The target is an immunity MXAN-0049 protein domain-containing protein from Gammaproteobacteria, possibly a single domain of it. Its binding site is mostly strands and loops, mixing nonpolar patches with acidic and basic side chains.

Target sequence: MKYWMPWPKKEGLRILADIKIDYFNQKTYVDSTHKDSEIIGDLNVDYPLFSGIAGQVFSQRLINKIAKFDPEGVTFQPIKLKLPDGSVNNNWCKIVVSAHVDCIDFKRSELDLDEETGLIDFVDKLVLNEEKADRAGYDIFRLHGRFTSIVVSDRIKQAIESVNPIGIRFKPTDGSDPDWY

The starting design is a 94-residue minibinder: MKKKKVKVLLEIYDLNGKLLKRKEYYAEIVEELDPEINLYDAAIDYLAKFGFNEDVEANIYVYDEEKDEFVFAKTFRIPASEIQEIFPLFALLR

Co-folded model of the target and the binder:
Amino acid sequence: MKYWMPWPKKEGLRILADIKIDYFNQKTYVDSTHKDSEIIGDLNVDYPLFSGIAGQVFSQRLINKIAKFDPEGVTFQPIKLKLPDGSVNNNWCKIVVSAHVDCIDFKRSELDLDEETGLIDFVDKLVLNEEKADRAGYDIFRLHGRFTSIVVSDRIKQAIESVNPIGIRFKPTDGSDPDWY
Amino acid sequence: MKKKKVKVLLEIYDLNGKLLKRKEYYAEIVEELDPEINLYDAAIDYLAKFGFNEDVEANIYVYDEEKDEFVFAKTFRIPASEIQEIFPLFALLR
């Protein structure tokens, strides 16, 4: 099966704002009315980037397509974005991905490893072992050894692309892209 | 968007101001993304890799090759829940 890495587009929404996380209620509050805050791009983006949020953030319309597969180890945490006009945007969730899969093909990947820890410092090219990924059986997962990366199955990629999403692209993980970066 | 490898210095404090770790680290910087996004990703990547499990304050310095020094860039307050979302300790027990 093919696997894909979600990737932001240059024209995507970027939110530079003070982030307050209410971990008691598992919600994230973003106050963009602060004088040092900046919203760059269109609020209609399906794959925004927030300074101060570690996880992936998807629009509700992407989530609606993903949720139909009931992906194991995935939950959705609301983001409340207070806009400069005083309104609150609720169309975003952080996705929480708990599955970690050991499927990096170290022989075919181009990676820099930290000499002290043996952990991955830099990825020039990421290639996955599809047989290992298929045996794990997750639709959305993090990579053991590269924890900040998420990977989606081909059916999740297709479901997302079915809505003509704004601000997201997908990098292949099968080694077919000579300019993976 | 392209990535590049950038040397940073991380100073990690607990919320009482105690220095927990000070480390030079090579961060992946995605060109054309805002520095605050790149620097936060670098901090969380480090914290998750090395198993931090408490709320921290992270000071991040970027190496300036012309000056041959680390220049202060940003401070982030990062709750333990953000770190553990990326790499929960129980994932090692599976």

Every structure and effect described here is computed, and none comes from a binding measurement. Each round makes substitutions in the parent, the best design so far, and is judged against it.

## Round 1: Positions 28 and 34

What does Glu28Asp + Asp34Asn do? The binder's Glu28, on strand 2, lies against target Phe122, hydrogen-bonds to the Val123 backbone and forms a salt bridge with Arg146. Its loop residue Asp34 pairs with target Arg14 and touches Leu16.

Result: Predicted binding is greatly reduced, and the binder cannot be placed reliably. Shortening one acid and neutralizing the other may weaken both arginine pairings, though this round cannot separate the effects.

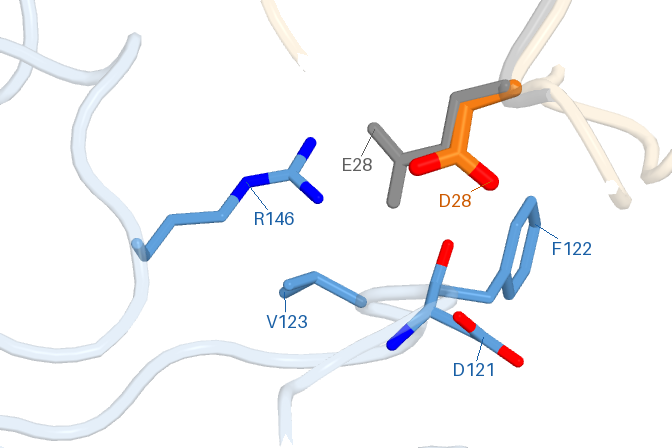
Glu28Asp near target Phe122, Val123 and Arg146, with the variant laid onto the earlier pose; in close-ups, old side chains are gray, new ones orange and target residues blue. Dashes in these pictures mark polar contacts in a single prediction; the text follows the consensus of the predictions, so the two can differ.

## Round 2: Position 85

How does Glu85Leu fare? Glu85, on the binder's helix 2, forms a salt bridge with target Lys94 and rests against Val96.

Result: The calculation strongly disfavors it and finds no dependable binding arrangement. Leucine could suit a valine neighbor but cannot pair with lysine, so the lost charge is a likely cause.

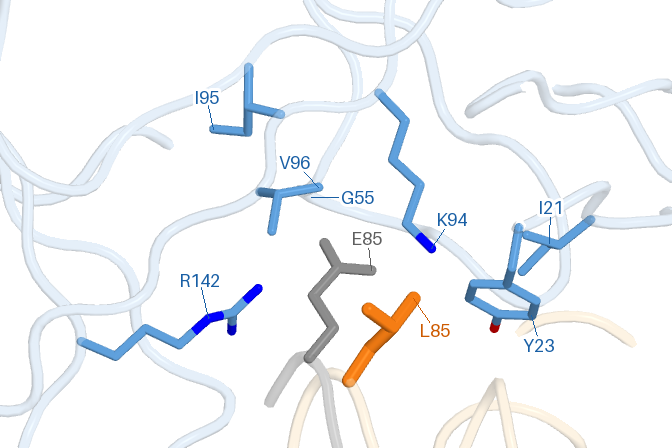
Glu85Leu with target Lys94, Val96 and Arg142.

## Round 3: Positions 3 and 87

What follows from Lys3Trp + Phe87Glu? On binder strand 1, Lys3 touches target Phe122 and Tyr181 and hydrogen-bonds to the Val123 backbone, close to the like charge of Arg146. The binder's loop residue Phe87 meets target Phe147.

Result: Computed binding goes down, and the binder's placement becomes uncertain. Tryptophan may fit poorly where the slender lysine lies, or glutamate may be a poor partner for an aromatic ring.

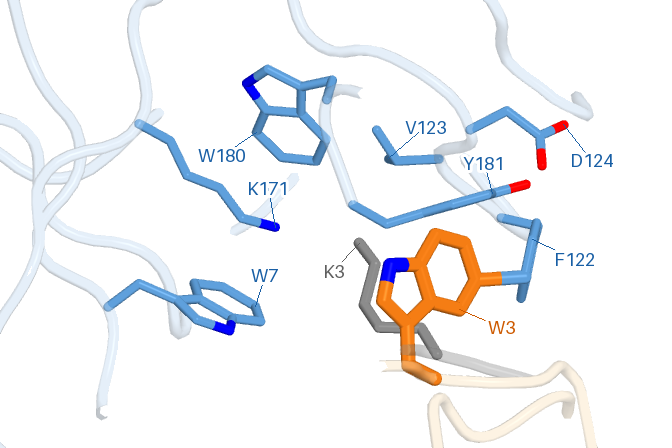
Lys3Trp with target Trp7, Phe122, Val123 and Tyr181.

## Round 4: Position 41

What is the effect of Asp41Tyr? Asp41, on the binder's helix 1, has no consistent contact with the target.

Result: Predicted binding is improved, and this variant becomes the parent. Tyr41 reaches target Ala54. The ring probably covers nonpolar surface that the short, charged aspartate leaves unused.

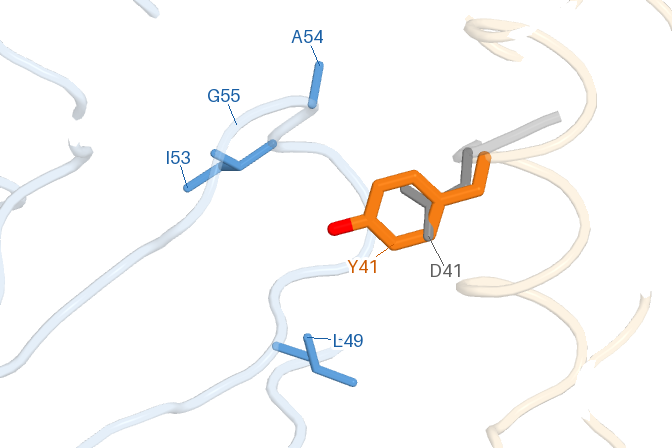
Asp41Tyr with target Leu49, Ile53, Ala54 and Gly55.

## Round 5: Position 36

How does the complex respond to Glu36Gln? Glu36, on binder helix 1, touches target Ser51 and hydrogen-bonds to it.

Result: Predicted binding is essentially unchanged, so the parent stays. Gln36 leaves Ser51 and lies against target Leu16. Either the exchange is about even, or the original charge and hydrogen bond contribute little.

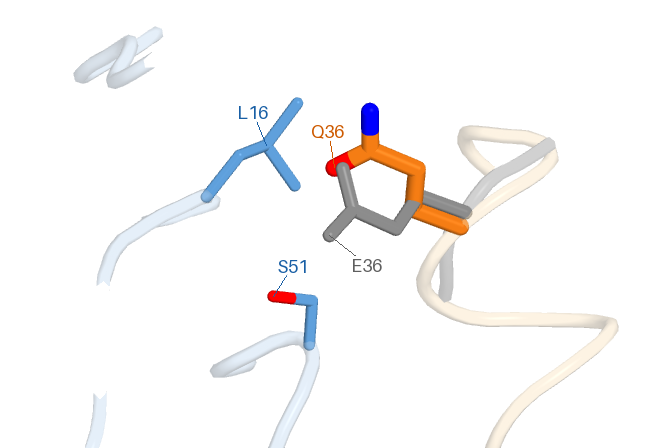
Glu36Gln with target Leu16 and Ser51.

## Round 6: Positions 5 and 85

What happens with Lys5Tyr + Glu85Asp? The binder's Lys5, on strand 1, pairs with target Asp112 and touches Phe122. Glu85 contacts target Val96 and forms its salt bridge with Lys94.

Result: The variant is expected to be a much weaker binder, with no trustworthy model of the complex. Tyrosine removes a positive charge, while aspartate keeps a negative one but shortens its reach. Either salt bridge, or both, may suffer.

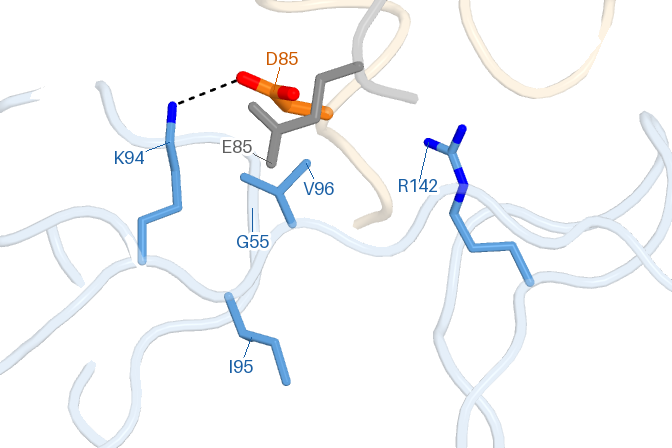
Glu85Asp with target Lys94, Val96 and Arg142.

## Round 7: Position 30

What does Val30Ile change? Val30, on binder strand 2, only grazes target Trp7.

Result: Computed binding stays about level, and the substitution is not kept. Ile30 likewise just brushes Trp7, suggesting that one extra carbon adds little at this edge of the interface.

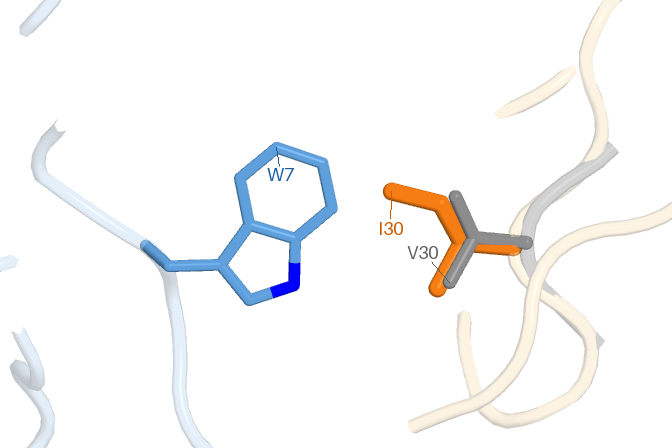
Val30Ile beside target Trp7.

## Round 8: Position 28

What does Glu28Asp do alone? In the parent, Glu28 still engages target Phe122, the Val123 backbone and Arg146.

Result: It is predicted to destabilize the complex severely, leaving no credible placement for the binder. The charge is the same, so length probably matters: aspartate may be too short to reach both backbone and arginine. This substitution could account for round 1, leaving the effect of Asp34Asn unknown.

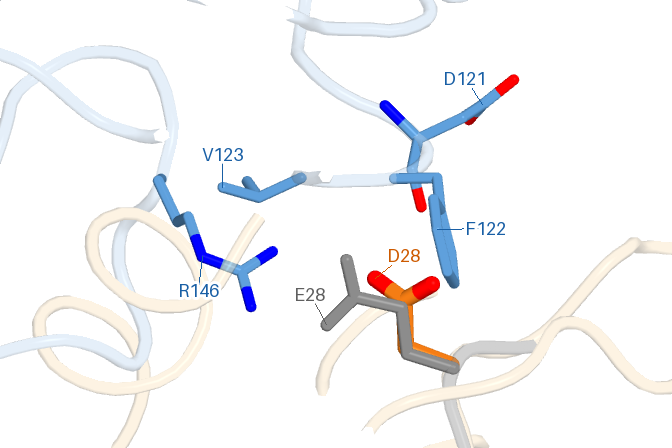
Glu28Asp with target Phe122, Val123 and Arg146, the variant laid onto the earlier pose.

## Round 9: Positions 36 and 94

How does Glu36Trp + Arg94Asn compare with the parent? Binder Glu36 hydrogen-bonds to target Ser51, while the binder's Arg94, at the end of its chain, makes no lasting target contact.

Result: The pair is disfavored by the calculation. Trp36 touches target Leu16 and Ser51 without the hydrogen bond, and Asn94 stays out of contact. Since Gln36 loses that bond at no apparent cost, the contacts offer no clear explanation.

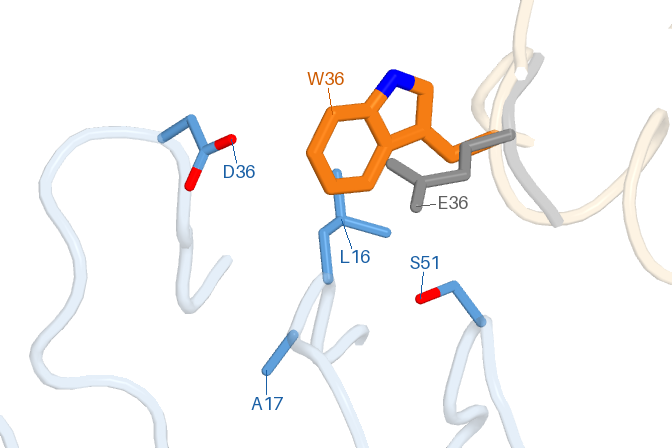
Glu36Trp with target Leu16, Ala17, Asp36 and Ser51.

## Round 10: Position 45

What comes of Asp45Trp? Asp45, on binder helix 1, makes only glancing contact with target Thr148.

Result: Predicted binding is reduced. Trp45 reaches target Leu119, Ile120 and Phe147, but other contacts rearrange. Binder Lys49 loses its hydrogen bond to the Ile120 backbone and pairs with Asp114, while Glu85 gains a salt bridge to Arg142. Binder Lys3 leaves Phe122, and Lys23 parts from Glu116. The bulky ring may disturb the fit more than its added contact repays.

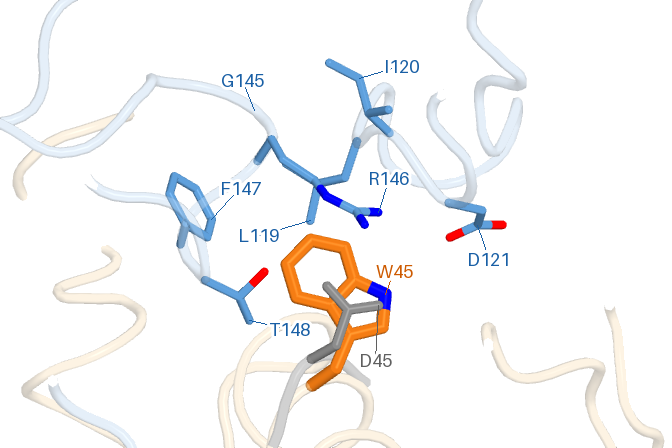
Asp45Trp with target Leu119, Ile120, Phe147 and Thr148.

## Round 11: Position 44

What difference does Ile44Leu make? Ile44, on binder helix 1, sits against target Ala54.

Result: Computed binding goes down. Leu44 still touches Ala54, but binder Tyr40 and Ile86 no longer rest on it, and Ile86 gains contact with target Arg142. Leucine branches farther from the backbone than isoleucine and may crowd its neighbors off the alanine.

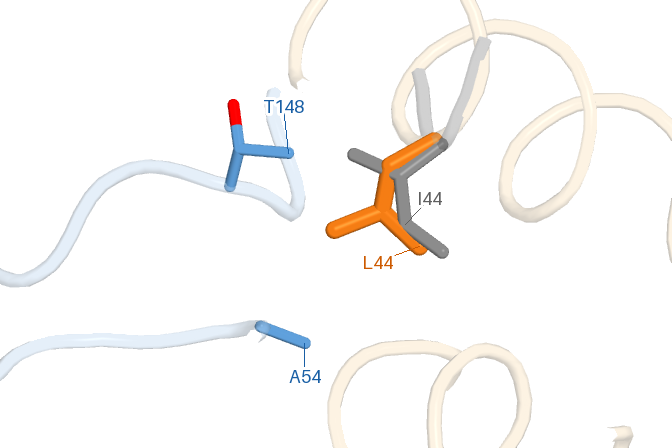
Ile44Leu with target Ala54 and Thr148.

## Round 12: Positions 32 and 44

Where does Glu32Asp + Ile44Val lead? The binder's loop residue Glu32 touches target Lys10 without a salt bridge, and Ile44 contacts target Ala54.

Result: The pair is predicted to stabilize the complex and is carried forward. Asp32 forms a salt bridge with Lys10, and Val44 keeps the Ala54 contact. Binder Lys3 gains contact with target Trp7, while Glu36 no longer lies against Ser51. The shorter acid may sit better beside the lysine, and valine retains isoleucine's branching near the backbone, but neither change is tested alone.

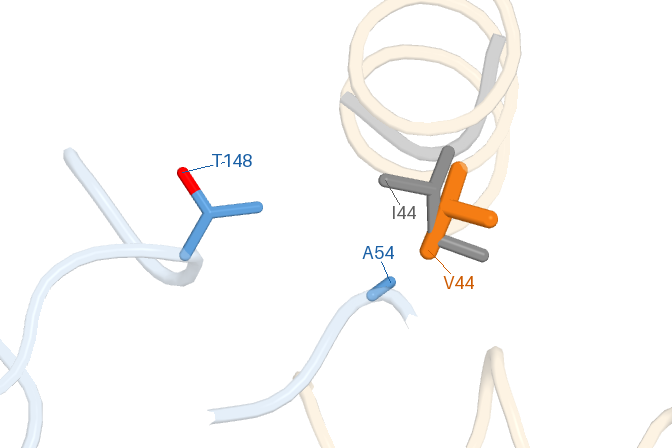
Ile44Val with target Ala54 and Thr148.

## Round 13: Positions 45 and 87

What is the outcome of Asp45Asn + Phe87Val? In the current parent, binder Asp45 rests against target Thr148, and Phe87 against target Phe147.

Result: This variant is expected to be a stronger binder and becomes the parent. Asn45 hydrogen-bonds to Thr148, and Val87 maintains contact with Phe147. Binder Tyr40 gains hydrogen bonds to the target backbone at Ile53 and Ala54, as does Tyr41 at Ile53. Binder Lys49 loses its bond to the Ile120 backbone, and Ile86 leaves Phe147. Helix 1 may settle more snugly, though the credit cannot be divided between the substitutions.

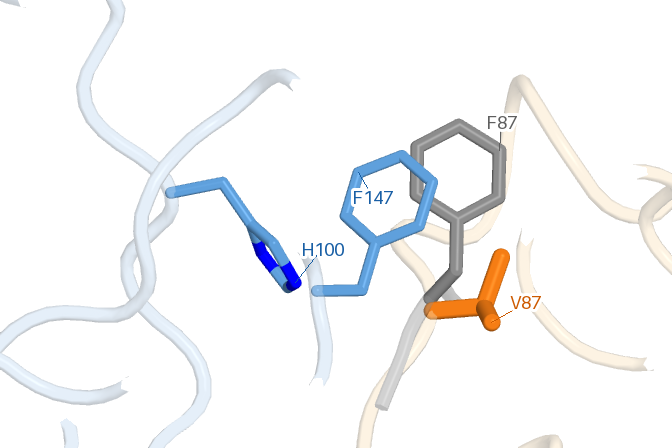
Phe87Val with target His100 and Phe147.

## Round 14: Positions 32 and 85

How is Asp32His + Glu85Leu judged? Binder Asp32 forms a salt bridge with target Lys10, and Glu85 pairs with target Lys94 while touching Val96.

Result: Predicted binding is sharply reduced, and no convincing bound position emerges. Both lysines lose an acidic partner. Glu85Leu alone has a similar effect in round 2, so the part played by histidine is unclear.

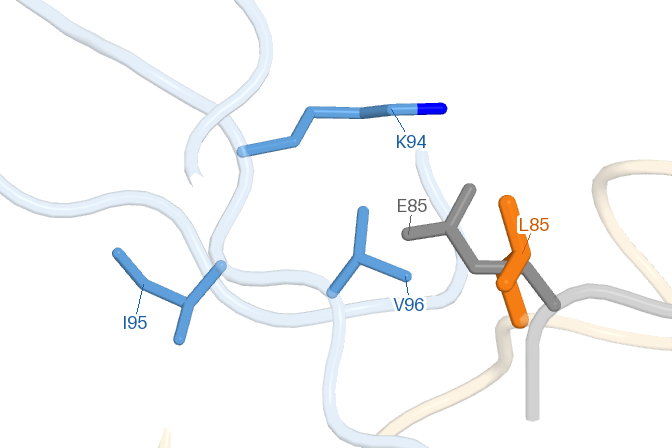
Glu85Leu with target Lys94, Ile95 and Val96, the variant laid onto the earlier pose.

## Round 15: Positions 28 and 48

What does Glu28Lys + Ala48Pro bring about? Binder Glu28 meets target Phe122, the Val123 backbone and Arg146. Ala48, on binder helix 1, touches target Phe147.

Result: Computed binding goes down steeply, and the binder shifts on the target. Lys28 keeps Phe122 and Val123, adds Tyr181, and pairs with Asp124 instead of Arg146. Pro48 has no stable target contact. Binder Met1 leaves Pro8 and Lys10, and Lys3 leaves Phe122, while Val44 reaches Thr148 and Glu82 reaches Ile53. Charge reversal near the arginine could be responsible, as could proline distorting the helix.

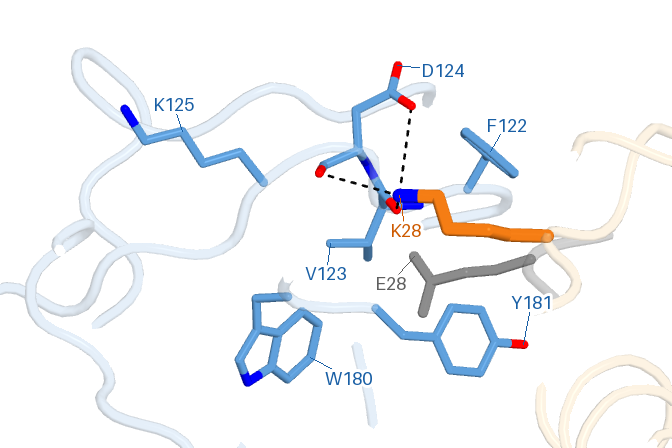
Glu28Lys with target Phe122, Val123, Asp124 and Tyr181, the old binder laid onto the new pose.

## Round 16: Positions 45 and 49

What happens with Asn45Asp + Lys49Gln? Binder Asn45 hydrogen-bonds to target Thr148. Lys49, also on helix 1, lies along target Asp114, Thr117 and Leu119 and forms a salt bridge with Asp121.

Result: The calculation strongly disfavors the pair, and the parent stands. Asp45 keeps the Thr148 hydrogen bond, but Gln49 retains only Leu119. Binder Lys23 pairs with Glu116, while Leu33 leaves Arg14 and Ile86 leaves Thr148. Losing the lysine's salt bridge is a plausible cause, although both changes make the binder more negative near an acidic patch and neither is isolated.

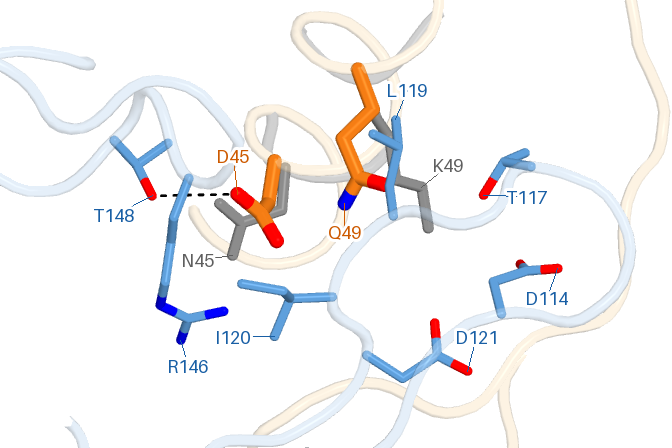
Asn45Asp + Lys49Gln with target Asp114, Leu119, Asp121 and Thr148.

## The best design

The round 13 design is the best overall, carrying Glu32Asp + Asp41Tyr + Ile44Val + Asp45Asn + Phe87Val. Its predicted binding is greatly improved over the start, and its interface is modelled with confidence.

Final sequence: MKKKKVKVLLEIYDLNGKLLKRKEYYAEIVEDLDPEINLYYAAVNYLAKFGFNEDVEANIYVYDEEKDEFVFAKTFRIPASEIQEIVPLFALLR

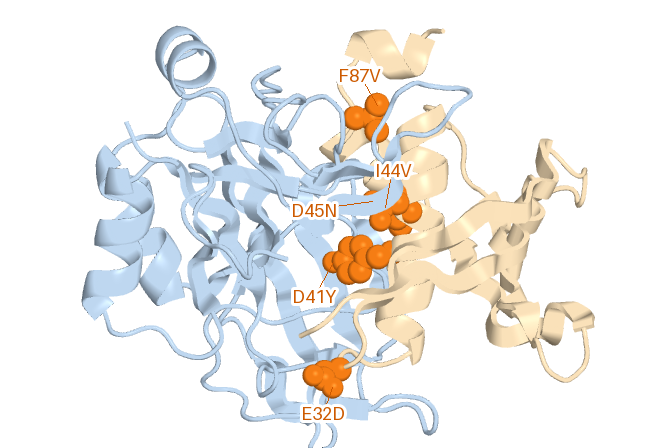
The whole final complex, with the target pale blue, the binder pale orange and side chains that differ from the start as orange spheres.

## What this target wants

The predictions favor glutamate at binder position 28, facing target Val123 and Arg146, and at 85, facing Lys94. Single substitutions at either position are very costly. Paired substitutions give less direct support for lysine at 5 and 49, opposite target Asp112 and Asp121, and for aspartate at 32, opposite Lys10.

Around target Ile53 and Ala54, the models favor tyrosine at binder position 41, which joins the untested Tyr40 in combining surface contact with backbone hydrogen bonds. Nonpolar valine or isoleucine suits position 44. The best design also places small, polar Asn45 against target Thr148 and nonpolar Val87 against Phe147. Positions 30 and 36 tolerate the conservative changes tried.

The calculations argue against shortening Glu28, making position 85 nonpolar, putting leucine at 44 or placing tryptophan at 45. Proline within helix 1 and an acid at 87 are also suspect, though each is tried only alongside another substitution.